# Side-chain swaps in a minibinder against an alcohol dehydrogenase-like domain

The target was a bacterial alcohol dehydrogenase-like N-terminal domain-containing protein.

Target sequence: MLSCVIHGEGDLRVDELPVPSPGPGQALVAVRYGGVCGSDLHYWRHGGVGDFRLREPMVLGHEVVGTVVSYGDGPSGLAVGTEVAVHPATPCGVCPECASGRRNVCRDTRYLGSAARTPHVQGGFAARLVVPADQLRPLPAGLPLRRAALAEPL

Starting binder: GLYSAEIDEQDDKVTVFDEDPNVVDEFDVDFVNDPSQIFKKNESKGYVPANPADDTHSPVVKR

In silico complex, binder last:
Amino acid sequence: MLSCVIHGEGDLRVDELPVPSPGPGQALVAVRYGGVCGSDLHYWRHGGVGDFRLREPMVLGHEVVGTVVSYGDGPSGLAVGTEVAVHPATPCGVCPECASGRRNVCRDTRYLGSAARTPHVQGGFAARLVVPADQLRPLPAGLPLRRAALAEPL
Amino acid sequence: GLYSAEIDEQDDKVTVFDEDPNVVDEFDVDFVNDPSQIFKKNESKGYVPANPADDTHSPVVKR
């Protein structure tokens, strides 16, 4: 699949990467639109955002919308073909905040297209994206997919 | 004012929206051969990050 990959300061390429397969509890999304954030520009222009320096190649993008293609094993959520926005932050599930049910203040959050962790969390500026199925947000009736990417200022 | 830029991955275009949202600009990019055109062409039109320190969301402004 084609993916938009930052290799270092000023070194943005489109690379052919393997199409990911969704594991248990995960969904595969066909990405259609991606919002361009100032943080994506900073990875390209400066090699990082603040203290979050690039240390390896990373797929950019965290403001993505598309359609559900498939699920891994286990219960599926939204029907295949559903238009969705992707919530970009995955709580770790094992820190004290997560264990107490306070996942919104997770200490070790995985954020799409971010160099905050090593290995970096690969982003959504790619033809396909695998995310936890519970991070899919169905679009309201009548909301065009293009406008959904604009309404996702997470 | 504030603007949002969006990549159309099927049509190799970037679309710029105002806050309403209305389309205020649209330009072709050679995404496969030079994906940095996403940023270079926005910058050449004067669209720059409003808050460069925010890694989660930073809308753009026109200078």

All structures and outcomes here were computed, and none rests on a binding measurement.

## 1. E9->F

Swapping the binder's loop residue E9->F gave a large predicted gain. The glutamate had made a backbone hydrogen bond with target R32. Phenylalanine kept that bond and also packed against target V31, R32, Y33, G34 and F125. Covering this patch with a ring probably outweighed the loss of the salt bridge from binder E6 to target R146. This variant became the parent sequence.

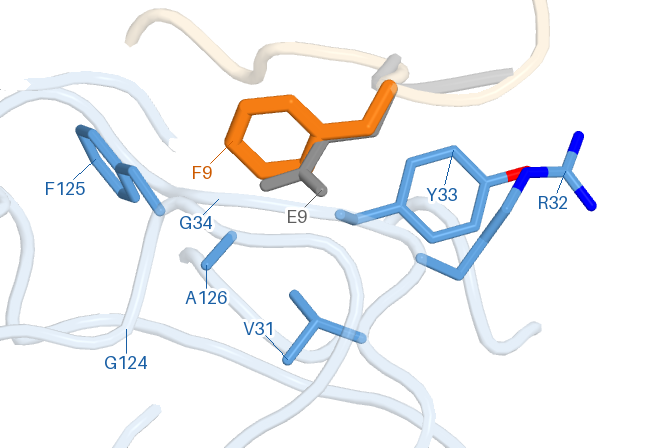
E9->F beside target V31, R32, Y33, G34 and F125, with the old side chain gray, the new one orange and target residues blue. Each close-up shows one of several predicted models, with close polar atoms joined by dashes; the text goes by what most predictions agree on, which may be fewer bonds.

## 2. S36->A, F39->A and P59->A

Predicted affinity fell sharply with S36->A, F39->A and P59->A together. In the binder's helix, S36 had touched target W44, while F39 had nestled among target L12, V36, D40, L41, W44 and L60. Binder loop residue P59 had only grazed target Y111. The variant could not be placed reliably. Losing the ring was the likeliest cause, although no swap was tested alone.

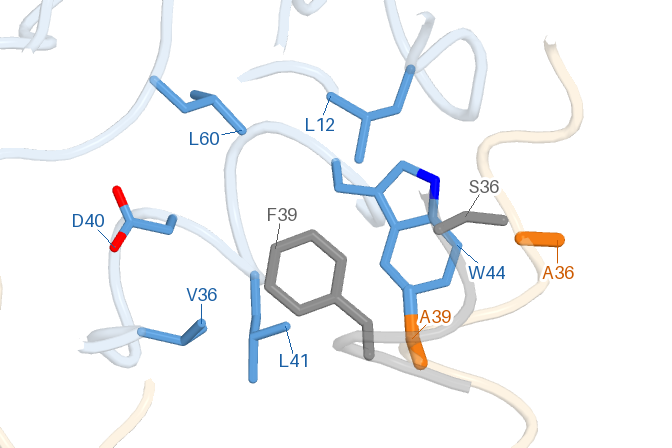
F39->A and S36->A with target L12, V36, D40, L41, W44 and L60.

## 3. F17->D

F17->D, in the binder's second strand, was predicted to be very harmful. The ring had rested against target R147 and L150, and with aspartate no dependable binding mode emerged. A short, charged side chain presumably could not replace that packing, even near an arginine.

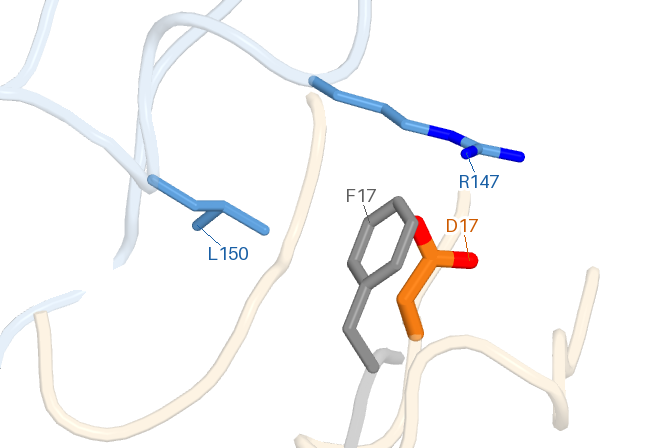
F17->D, laid onto the parent's pose, with target R147 and L150.

## 4. A53->G

The loop swap A53->G left predicted affinity about level. Alanine had packed against target H42, whereas glycine merely brushed target S39, H42 and V49. The methyl group apparently contributed little, and the parent sequence was retained.

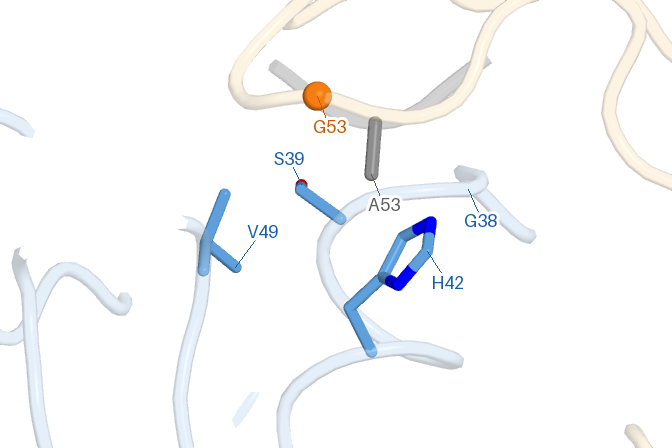
A53->G near target S39, H42 and V49.

## 5. H57->I

H57->I was predicted to be harmless and was not adopted. In the parent sequence this loop histidine had no consistent partner, and isoleucine only skimmed target F52, probably too lightly to matter.

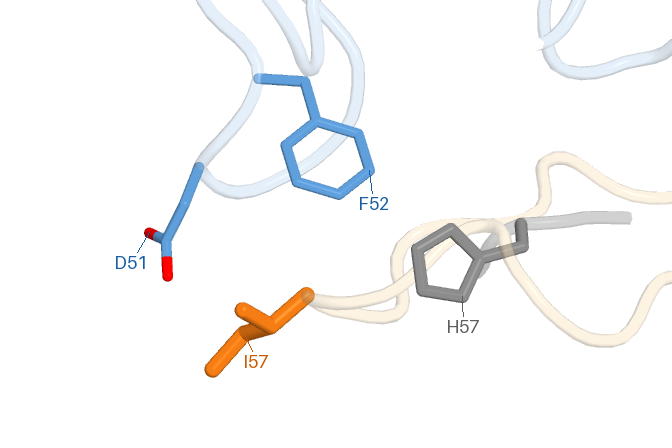
H57->I near target D51 and F52, with the old binder laid onto the new pose.

## 6. S58->F

Neither a predicted gain nor a loss followed S58->F, which was set aside. The loop serine had lacked a stable contact in the parent sequence. The ring lay against target G38, but binder I7 lost its packing on target V36, so the effects may have cancelled.

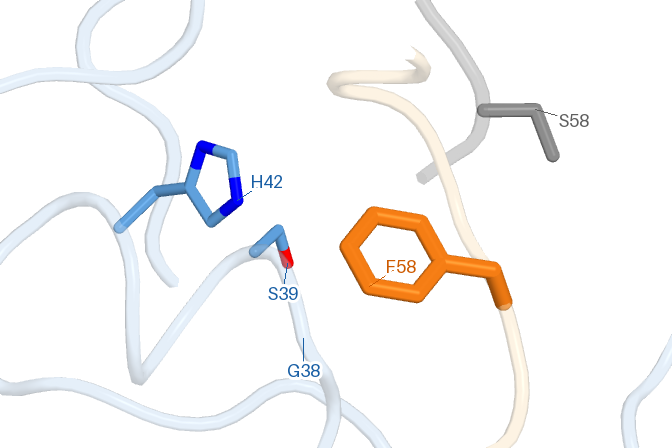
S58->F near target G38, S39 and H42, with the old binder laid onto the new pose.

## 7. D54->A

Predicted affinity held steady with D54->A, and the parent sequence stood. The loop aspartate's faint contact with target V49 disappeared, suggesting that neither this contact nor the charge mattered much.

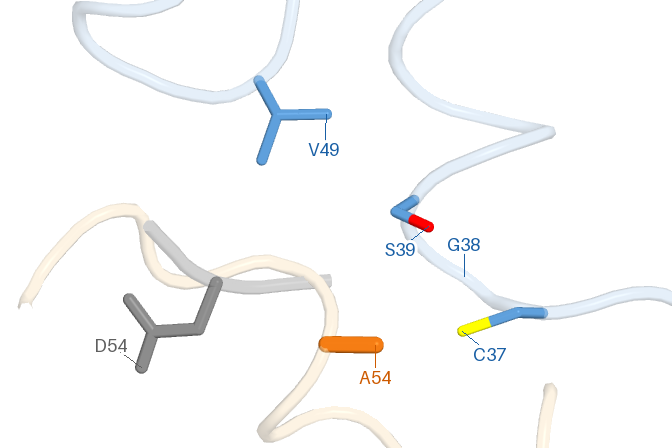
D54->A with target C37, G38, S39 and V49.

## 8. V32->K

V32->K made little predicted difference and was not kept. The loop valine had grazed target L2 and V14, while the longer lysine packed against L2. Lost contacts from binder S4 and F17 to target L150 and R147, respectively, may have offset any benefit.

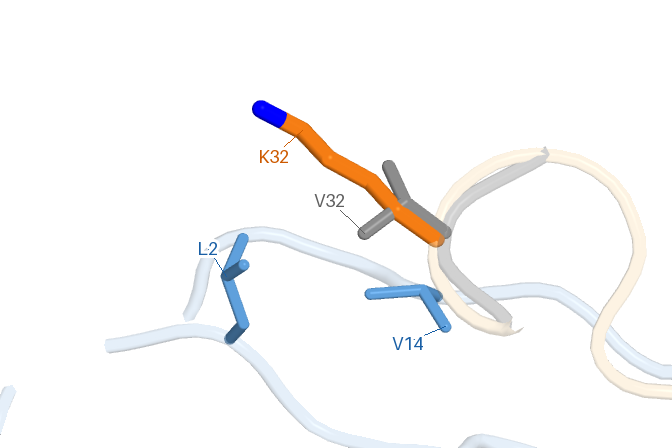
V32->K beside target L2 and V14.

## 9. P35->E

A large predicted loss came with P35->E. This helix proline had sat against target L12, R13 and V14, and the variant had no convincing bound arrangement. Flexible, charged glutamate was probably a poor substitute for a compact nonpolar ring on that strand.

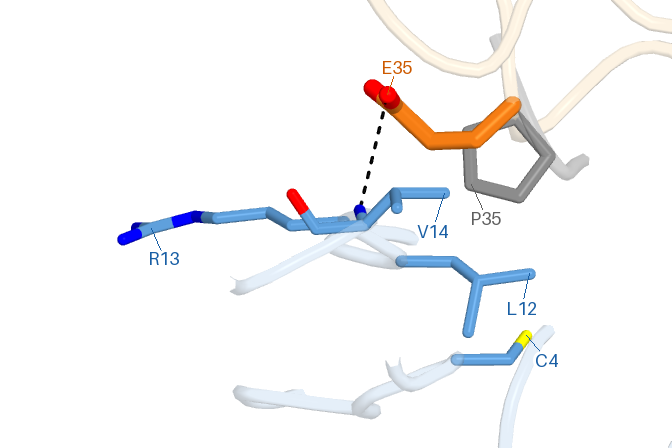
P35->E with target C4, L12, R13 and V14.

## 10. E43->T

The helix swap E43->T was predicted to be neutral, so E43 stayed. A salt bridge to target R45 gave way to packing against target L41, apparently an even trade.

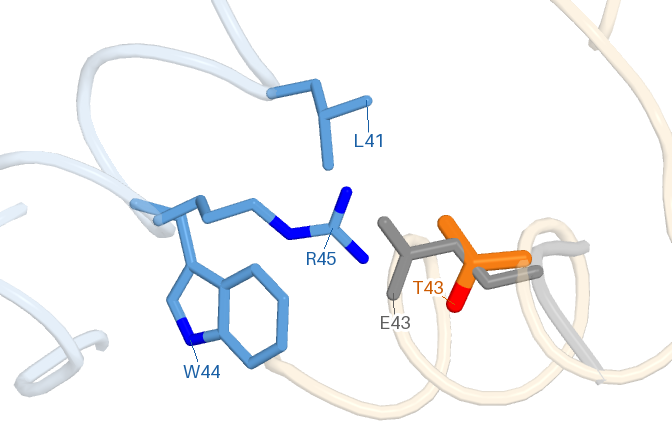
E43->T beside target L41, W44 and R45.

## 11. V60->I

With V60->I, in the binder's fifth strand, predicted affinity scarcely moved. Valine had just reached target Y111, and isoleucine made no lasting contact, so little seemed to be at stake. The parent sequence was unchanged.

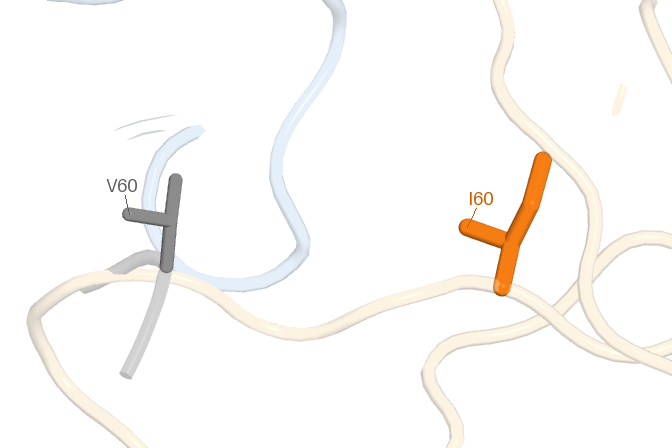
V60->I, with the old binder laid onto the new pose and no target residue near enough to draw.

## 12. F31->Y

Predicted affinity rose with the loop swap F31->Y, which joined the parent sequence. Both rings packed against target C4 and V14, so local contacts did not explain the gain. Elsewhere, binder E6 recovered its salt bridge to target R146, and binder F17 lost contact with target R147.

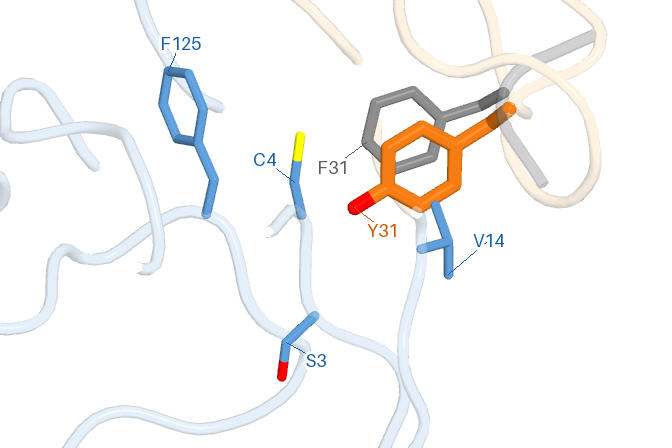
F31->Y with target S3, C4, V14 and F125.

## 13. K40->R, N42->L and V60->L

Together, K40->R, N42->L and V60->L were predicted to be helpful, and all were carried forward. In the helix, arginine packed against target W44 as lysine had, and L42 brushed target V36 where asparagine had lacked a regular partner. Binder L60 lightly touched target G38.

The binder also shifted. Its S36 gained a hydrogen bond to target W44, and its E43 and D55 gained packing on target L41 and F52, respectively. Its N51 lost a backbone hydrogen bond to target G38, and its A53 left target H42. The gain may have reflected this reseating, but no single swap could be credited.

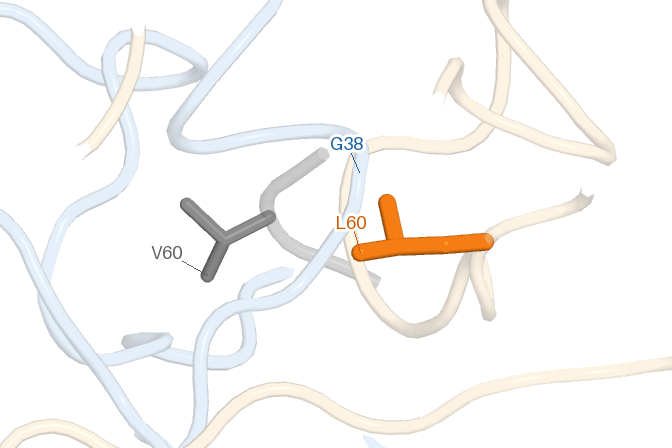
V60->L near target G38, with the old binder laid onto the new pose.

## 14. F17->Y, I38->R and F39->P

Combining F17->Y, I38->R and F39->P produced a predicted loss. Tyrosine kept the contact with target L150 and added R147, while position 38 exchanged a slight touch on target V36 for one on C4. Proline retained target L12 and W44 but gave up D40, L41 and L60. It may also have distorted the helix, though this variant could not separate the causes.

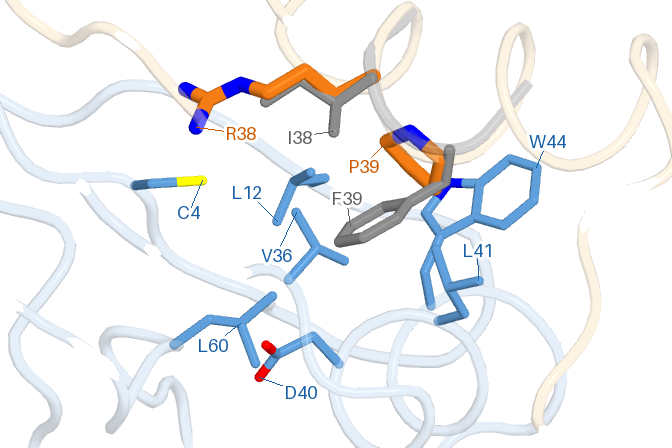
F39->P and I38->R with target C4, L12, V36, D40, L41, W44 and L60.

## 15. F17->Y

Alone, F17->Y was predicted to be harmless and was not adopted. Tyrosine still covered target L150, reached R147 and hydrogen-bonded to R146, which lost its salt bridge with binder E6. Either ring therefore seemed acceptable, pointing to one or both helix swaps as the source of the preceding loss.

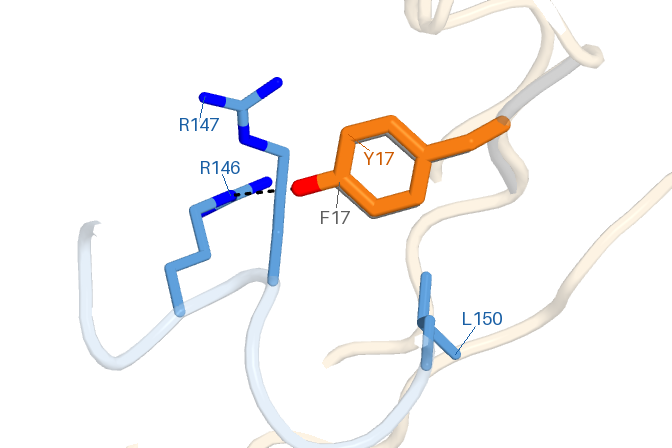
F17->Y beside target R146, R147 and L150.

## 16. F9->N

Predicted affinity fell with F9->N. Asparagine preserved the backbone hydrogen bond and packing with target R32 but lost target V31, Y33, G34 and F125. Like the original glutamate, it kept the backbone pairing yet ranked below phenylalanine, suggesting that the ring's packing made the difference.

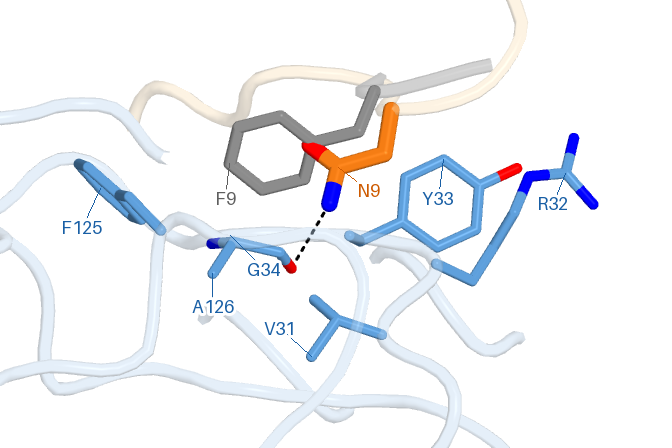
F9->N with target V31, R32, Y33, G34 and F125.

## 17. I38->F

The helix swap I38->F was predicted to be harmful. A glancing contact with target V36 became one with target C4, which explained little. Binder Y31 gained a hydrogen bond to the backbone of target C4, while binder S36 lost its bond to target W44. The bulkier side chain may have nudged the helix.

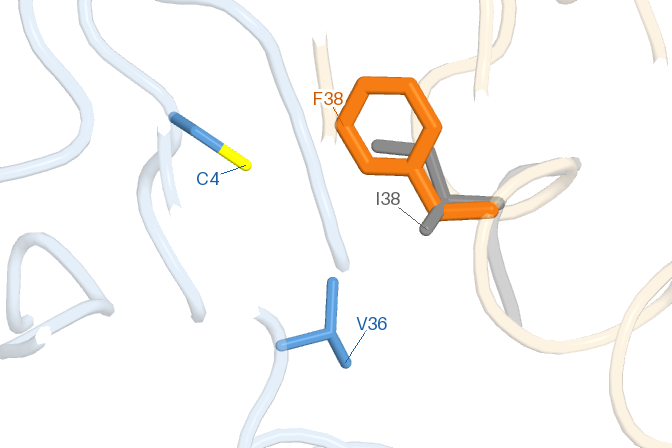
I38->F near target C4 and V36.

## The best design and what the target favors

Variant 13 was the best design, with a large predicted gain over the start. It carried E9->F, F31->Y, K40->R, N42->L and V60->L.

Final binder: GLYSAEIDFQDDKVTVFDEDPNVVDEFDVDYVNDPSQIFRKLESKGYVPANPADDTHSPLVKR

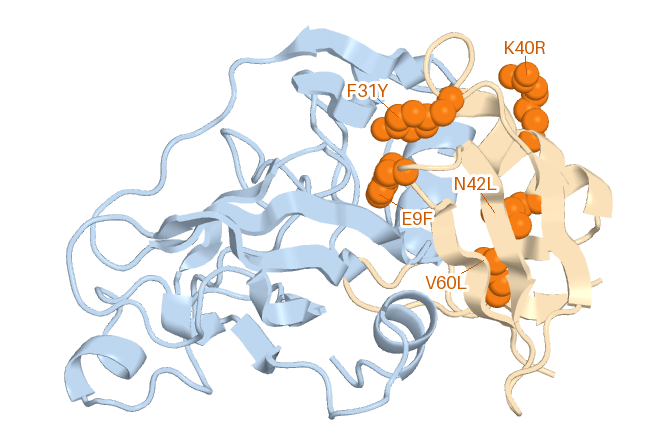
The final complex, with the target pale blue, the binder pale orange and side chains that differ from the start as orange spheres.

The predictions favored a binder whose A5, I7 and F9 paired through the backbone with target V36, G34 and R32, with an aromatic ring at position 9 reaching target Y33 and F125. They also favored phenylalanine or tyrosine at 17 against target L150, and tyrosine at 31 against target C4 and V14. In the helix, they favored proline at 35 on target L12 to V14 and, judging from combined swaps, a large hydrophobic ring at 39 beside target L41 and W44. Binder R40, L42 and L60 were supported only as a set. Around these anchors, acidic binder residues met target R32, R45 and R146, although the R45 bridge was replaceable.

The predictions argued against polar replacements for the rings at binder positions 9 and 17, glutamate at 35, added bulk at 38 and, probably, small residues at 39. The single swaps tried at 32, 43, 53, 54, 57, 58 and 60 made little predicted difference.